Optimizing a nanobody against a Streptomyces peptidase C39-like protein, one step at a time

The target is a peptidase C39-like domain-containing protein from Streptomyces; the sequence shown may be only one domain of it.

Target sequence: MIRGMVYAPFAEYARAEHGVDAEVHRDLTVGEIVELLDGGRQVIASVHYEIRRPHRPAPGRGGHLVLLTRRTAEGLLHFHNPSGIDADTRTAELPTDRFEPFFAGRGVSLP

Starting nanobody: DVQLQASGGGSVQAGGSLRLSCVASQNISRINSLGWYRQVPGSQRERVALIHKDKIRIAGSVEGRFTISRDNAKNSIYLQMNNLKPEDSAVYYCRALRGSIYWGQGTQVTVSS

This is the structural model for those sequences.
Amino acid sequence: MIRGMVYAPFAEYARAEHGVDAEVHRDLTVGEIVELLDGGRQVIASVHYEIRRPHRPAPGRGGHLVLLTRRTAEGLLHFHNPSGIDADTRTAELPTDRFEPFFAGRGVSLP
Amino acid sequence: DVQLQASGGGSVQAGGSLRLSCVASQNISRINSLGWYRQVPGSQRERVALIHKDKIRIAGSVEGRFTISRDNAKNSIYLQMNNLKPEDSAVYYCRALRGSIYWGQGTQVTVSS
């Protein structure tokens, strides 16, 4: 369907043009994001835009992309949100249970 | 890399059962995410069942009918499929996620009414 087609052309382009081993994921859990991050990959994840206000109930899942870069020593997901208003909102660290309600289960992992 | 070999597919009448098996090339005891997915032509693969560590998730469309299990001693993952329906017809793929995603080649399940 449409969701996978957007990620698949990107992953194919990254592999073909830049030698980057990108992997498309259509049904990730947050626990699997942790496996990917701990394995040294970063993850472009589809989340709801309102993840910028993570203390509020999630209005839905998906529609916006963030870049998960690592898991902190405390187990928090560290990610870049290009839609942040300032430096404090362009980078965030959230517990997995706080990230999960905003996450669509879709993304691309990168080495 | 993890290589996965799926088997156990076939043709069965509605209401019947099949057990799918997937044998891994590496010791699966250290693989935390193992699952079964299925695909019909023209559609995306959809998750049917997942084991992540000790937690199991089953898709709502097959809940109560399908069971996933692992046998670390045999490097195998299983999908027990009971009370099969024609809409369960698909190619079934096993998947392992260990730093990267690894797919089996798939095994065809065909359920006739």

Every gain, loss or neutral result below is a computed estimate, not a measurement, and residue numbers simply count along each chain as shown.

Step 1 is S33R, made on the starting nanobody. S33 sits in CDR1, where it hydrogen-bonds to the target's E32 and rests against it. Evaluated for its effect on binding to the target, S33R gets a predicted call of unfavorable, so S33 stays. The model finds no dependable placement for R33. Opposite charges should suit E32, so the likelier problem is fitting a much larger side chain where a serine was.

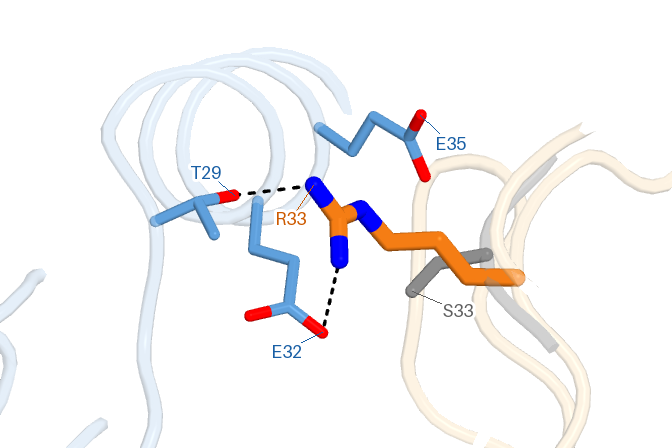
S33R close-up, with the old serine in gray, the new arginine in orange and target residues T29, E32 and E35 in blue. These views use one predicted model apiece and draw its polar contacts as dashes; the description keeps to bonds found in a majority of the models.

Step 2 is G99N, in CDR3. G99 has no side chain to offer and makes only light contact with the target's E35, L36, G39 and R41. The G99N variant is predicted to bind the target more avidly than the working design, so N99 is carried forward. The contacts don't explain why: N99 itself grazes only R41.

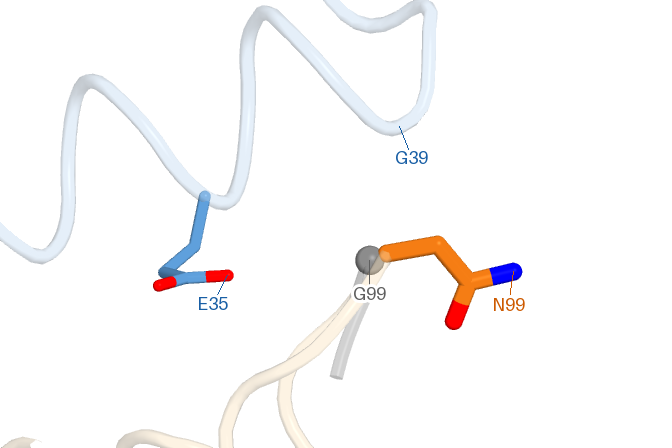
G99N close-up, with target residues E35 and G39.

Step 3 is N32D/L50F/S100D. In the working design N32 (CDR1) hydrogen-bonds to the target's E35, L50 (CDR2) lies against E32, and S100 (CDR3) hydrogen-bonds to E23. The triple variant's predicted grip on the target is much looser than before, and all three mutations are dropped. The new side chains can't be placed with confidence. Two of them add negative charge facing glutamates, which probably hurts, though the share owed to each mutation is unknown.

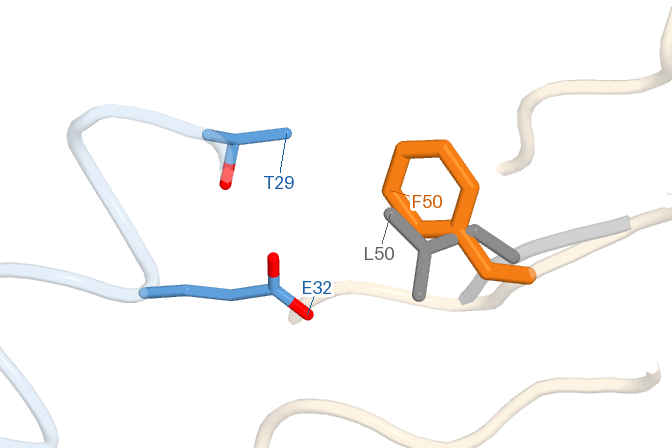
L50F close-up, the variant laid onto the earlier design's pose, with target residues T29 and E32.

Step 4 is R95K/N99I/I101K, all in CDR3. R95 forms a salt bridge with the target's E32, N99 grazes R41, and I101 lies against E23 and H25 while its backbone hydrogen-bonds to E23. Substitution set R95K/N99I/I101K; predicted standing against the working design: far behind it. The working design is unchanged. None of the new side chains settles reliably. Lysine keeps the positive charge at 95, so charge alone doesn't account for this, and the three effects can't be separated.

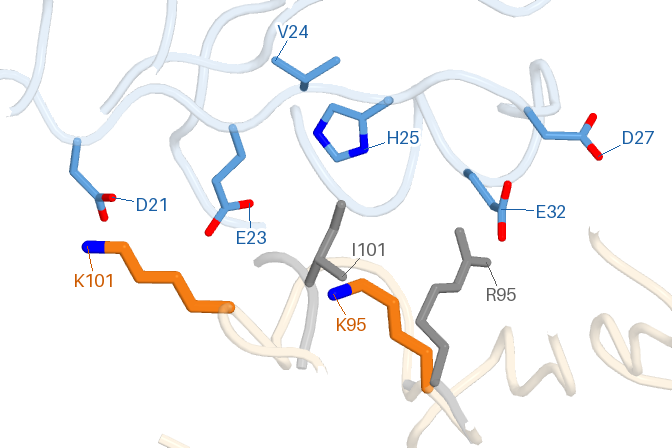
R95K and I101K close-up, the variant laid onto the earlier design's pose, with target residues including E23, H25, D27 and E32.

Step 5 is R95I/L97Y/S100H, again in CDR3. R95 has its salt bridge with the target's E32, L97 nestles against E32 and L36, and S100 hydrogen-bonds to E23. Flagging R95I/L97Y/S100H: probably much looser than the working design, by prediction, so none of it is kept. The model gives no trustworthy position for the replacements. Isoleucine can't form R95's salt bridge, a plausible part of the loss, but the other two mutations may matter as much.

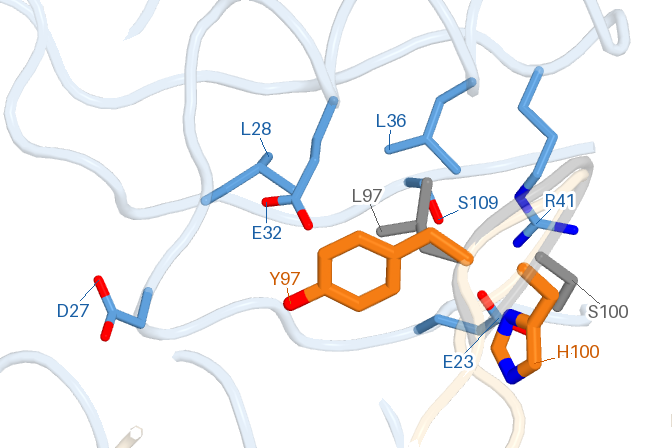
L97Y and S100H close-up, the variant laid onto the earlier design's pose, with target residues including E23, E32, L36 and R41.

Step 6 is L97I alone. L97 is the CDR3 residue that covers the target's E32 and L36. Evaluated for its effect on binding, L97I draws a predicted call of unfavorable, and L97 stays. I97 has no clear resting place in the model. Both residues are greasy and equal in size, so the difference is presumably one of shape.

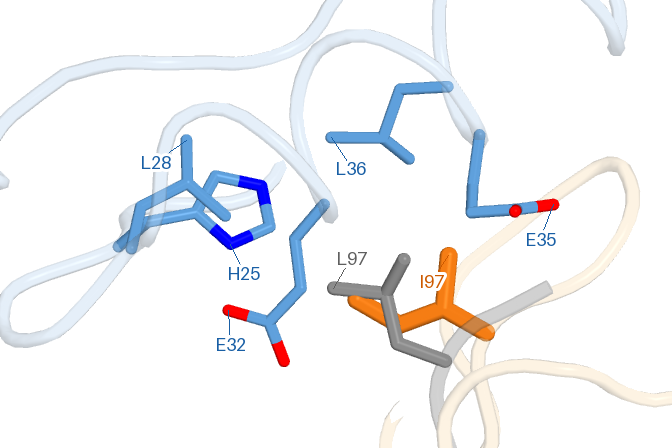
L97I close-up, with target residues H25, L28, E32, E35 and L36.

Step 7 is S33R/H52N. S33 hydrogen-bonds to the target's E32; H52, in CDR2, leans on G31 and hydrogen-bonds to E35. The S33R/H52N variant is predicted to bind the target far less avidly than the working design, which stands. Neither new residue can be located with confidence. R33 was already unfavorable by itself in step 1, so bulk at 33 may contribute again; what N52 does is left open.

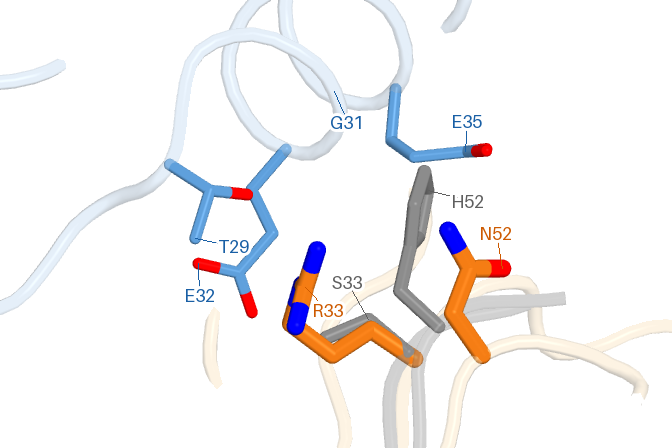
S33R and H52N close-up, the variant laid onto the earlier design's pose, with target residues T29, G31, E32 and E35.

Step 8 is L50K, in CDR2. L50 is a greasy side chain lying against the target's charged E32. The L50K variant's predicted grip on the target is far tighter than before, and K50 joins N99 in the working design. K50 forms salt bridges with both D27 and E32 and hydrogen-bonds to D27's backbone. The binder's Y37 and R95 also pick up hydrogen bonds to D27. A positive charge between two acids is the likely reason.

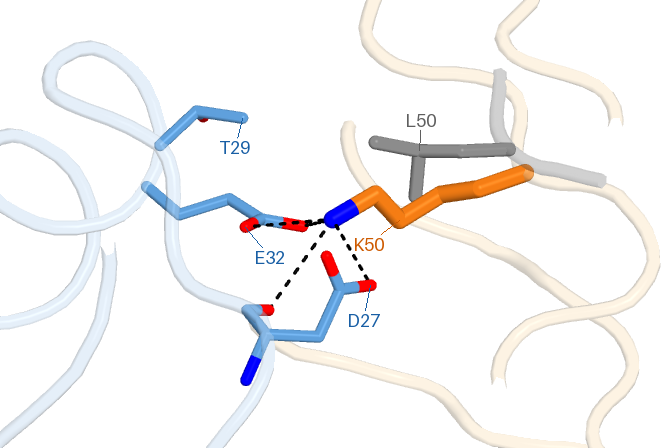
L50K close-up, with target residues D27, T29 and E32.

Step 9 is N32Y, in CDR1. N32 hydrogen-bonds to the target's E35 and sits against it. Mutation N32Y; predicted standing against the working design: far behind it. N32 stays. The model can't fix a position for Y32. Tyrosine is much larger than asparagine, so crowding beside E35 is a reasonable guess, but no more than that.

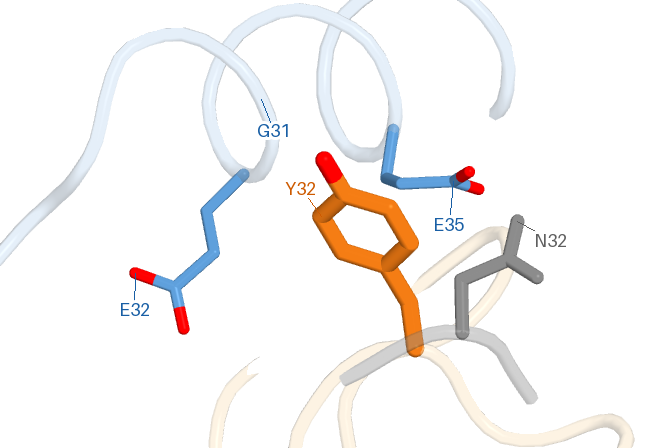
N32Y close-up, with target residues G31, E32 and E35.

Step 10 is L97M/N99F, in CDR3. L97 now covers the target's E32, E35 and L36, and N99 sits against G39. Flagging L97M/N99F: probably much looser than the working design, by prediction, and both mutations are dropped. M97 keeps E32 but loses E35 and L36. F99 stays on G39, and its backbone gains a hydrogen bond to R41. The shrunken contact at 97 probably costs more than that bond returns.

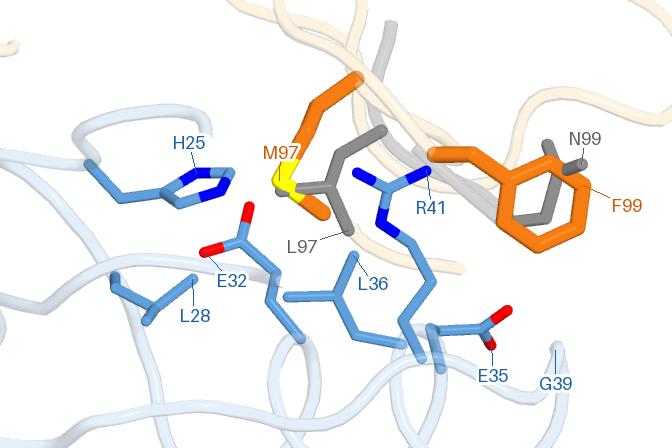
L97M and N99F close-up, with target residues including E32, E35, L36, G39 and R41.

Step 11 is H52E/L97I. H52 touches the target's G31 and hydrogen-bonds to E35; L97 covers E32, E35 and L36. Evaluated for its effect on binding, H52E/L97I gets a predicted call of favorable, and both mutations are carried forward. E52 hydrogen-bonds to T29, despite having a like charge close to E32. I97 keeps E32 and L36. Elsewhere, N99's backbone bonds to E35 and W103 bonds to E23, while N32 loses E35 and R57 loses T29. The new polar contacts probably outweigh the lost ones, but the pair can't be split. L97I alone was unfavorable in step 6, before K50 was present.

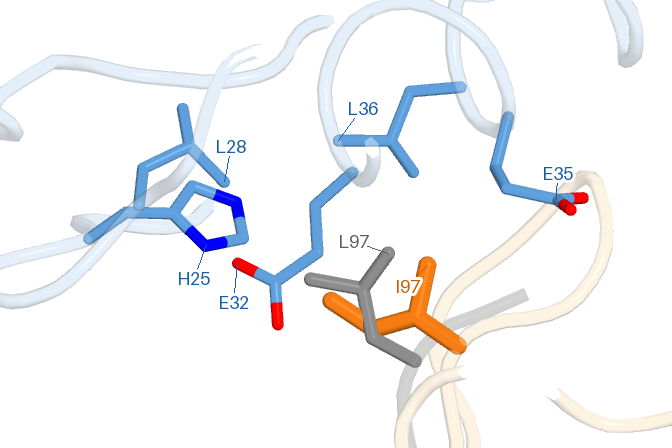
L97I close-up, with target residues H25, L28, E32, E35 and L36.

Step 12 is N99R/S100N/I101V, in CDR3. N99 sits against the target's G39 and bonds to E35 through its backbone, S100 grazes L36 and R41, and I101 covers E23, H25, L36 and R41. The triple variant is predicted to bind the target more avidly than the working design, and all three mutations are kept. R99 retains the earlier contacts and its side chain adds a hydrogen bond to D38's backbone. N100 hydrogen-bonds to R41, while the smaller V101 keeps only E23. The added polar contacts probably help, though no single mutation can be credited.

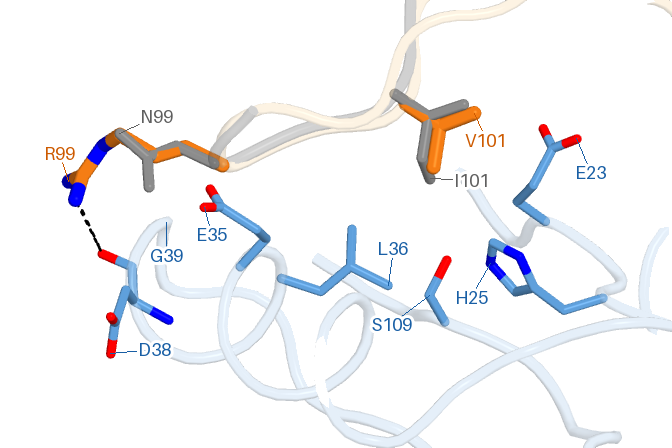
N99R and I101V close-up, with target residues including E23, E35, D38 and G39.

Step 13 is S33R, retested on the new working design. S33 still hydrogen-bonds to the target's E32. The variant's predicted grip on the target is looser than before, so S33 stays again. R33 rests against G31 and E32 without the hydrogen bond, and Y37 and K50 lose their close contact with D27 and E32 respectively. A large side chain here probably disturbs its neighbors.

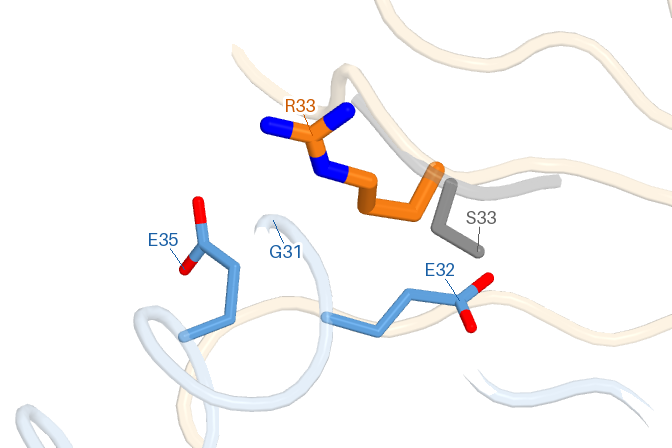
S33R close-up, with target residues G31, E32 and E35.

Step 14 is K50H/E52Y, in CDR2. K50 has salt bridges with the target's D27 and E32; E52 hydrogen-bonds to T29. Substitution set K50H/E52Y; predicted standing against the working design: far behind it. Both are dropped. H50 keeps only a hydrogen bond to E32, and Y52 shifts to G31 and E32. N32 regains its bond to E35, but R99's backbone loses its own. Losing lysine's two salt bridges is the likeliest cost, with Y52's share unclear.

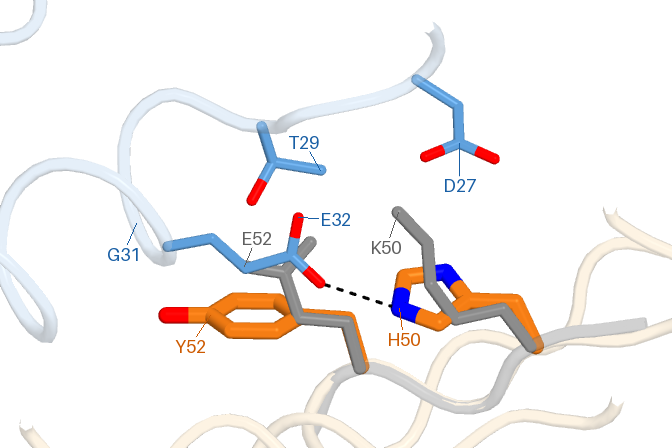
K50H and E52Y close-up, with target residues D27, T29, G31 and E32.

Step 15 is R95T/R99S, in CDR3. R95 has a salt bridge with the target's E32; R99 bonds to E35 through its backbone and to D38's backbone through its side chain, and touches G39. Flagging R95T/R99S: probably much looser than the working design, by prediction, so both arginines stay. T95 holds no lasting contact and S99 only grazes its surroundings. Replacing two positive side chains with small neutral ones on an acidic surface fits the loss.

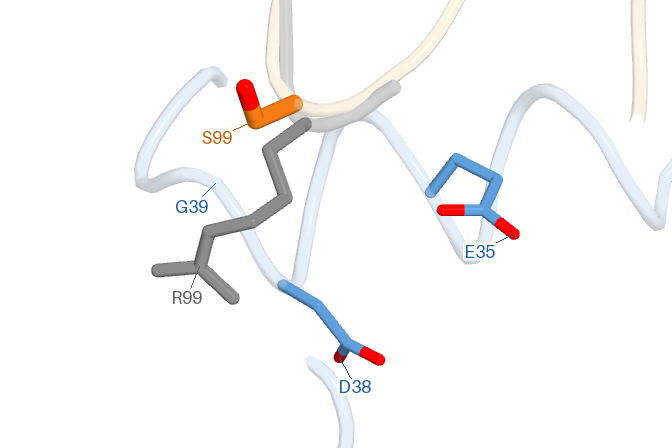
R99S close-up, with target residues E35, D38 and G39.

Step 16 is S33D/R98F. S33 hydrogen-bonds to the target's E32, and R98, in CDR3, forms a salt bridge with E35. Evaluated for its effect on binding, S33D/R98F gets a predicted call of strongly unfavorable, and neither is kept. D33 and F98 both lack a stable contact with the target. An acid placed near E32 and a lost salt bridge to E35 would each be expected to hurt.

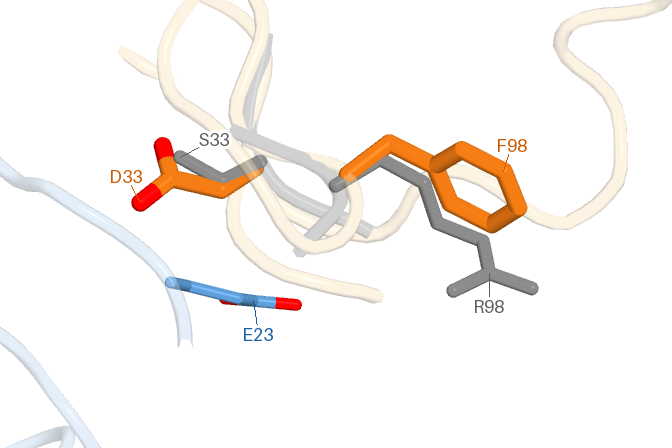
S33D and R98F close-up, the old binder laid onto the new pose, with target residue E23.

Step 17 is I97M/R98L, in CDR3. I97 covers the target's E32 and L36; R98 has its salt bridge with E35. The I97M/R98L variant is predicted to bind the target less avidly than the working design, which remains in place. M97 gains contact with E35 and V101 reaches H25, but L98 merely brushes E35. The lost salt bridge probably outweighs the extra contact.

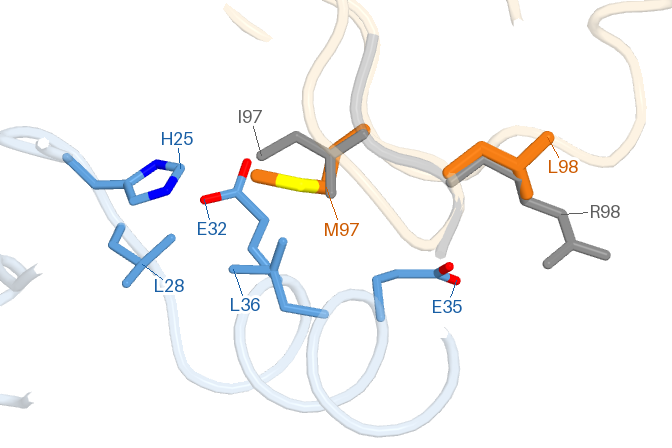
I97M and R98L close-up, with target residues H25, L28, E32, E35 and L36.

Step 18 is E52Y/I97V/R99E. E52 hydrogen-bonds to the target's T29, I97 covers E32 and L36, and R99 bonds to E35 and to D38's backbone, and touches G39. The variant's predicted grip on the target is much looser than before, so all three are dropped. No reliable placement emerges for them. Reversing the charge at 99 near E35 and D38 is a likely contributor, but the mutations aren't separated.

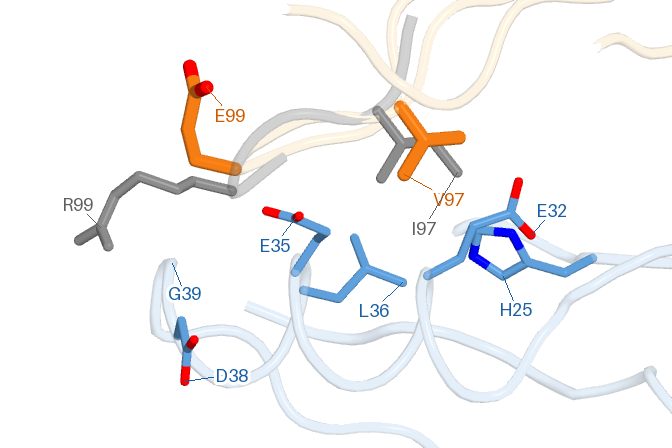
I97V and R99E close-up, with target residues including E32, E35, L36, D38 and G39.

The best design overall is therefore the one from step 12, carrying L50K, H52E, L97I, G99R, S100N and I101V. It is predicted to bind far better than the starting nanobody; whether it really binds is unknown.

Final nanobody: DVQLQASGGGSVQAGGSLRLSCVASQNISRINSLGWYRQVPGSQRERVAKIEKDKIRIAGSVEGRFTISRDNAKNSIYLQMNNLKPEDSAVYYCRAIRRNVYWGQGTQVTVSS

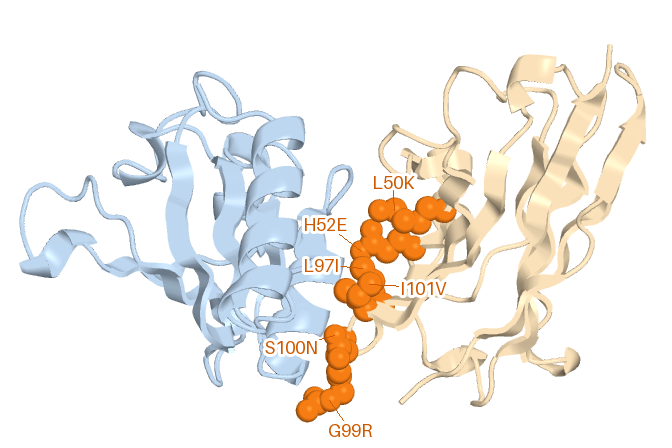
The whole final complex, target in pale blue and binder in pale orange, with the side chains that differ from the start as orange spheres.

What this target seems to want is positive charge, carefully placed. Its contact surface is rich in acids: E23, D27, E32, E35 and D38. The clearest lesson is at binder position 50, where lysine alone gives a large predicted gain by reaching D27 and E32. The predictions also favor keeping arginine at 95 (for E32) and 98 (for E35), though replacements there were only tried alongside other mutations. At 99, asparagine beats glycine by itself, and arginine does well as part of a triple.

Position 33 favors a small serine: arginine alone fails twice, and aspartate fails in a pair. Keep asparagine at 32, since tyrosine alone is much worse. Position 97 favors a compact greasy residue, leucine at first and isoleucine in the later design; methionine, tyrosine and valine appear only in losing combinations. Glutamate at 52, asparagine at 100 and valine at 101 belong to favorable sets, so their individual value is unproven.

Avoid bulk in CDR1, avoid giving up the arginines, and be wary of new acids facing the target's own. E52 shows that last rule isn't absolute: it has T29 to bond with.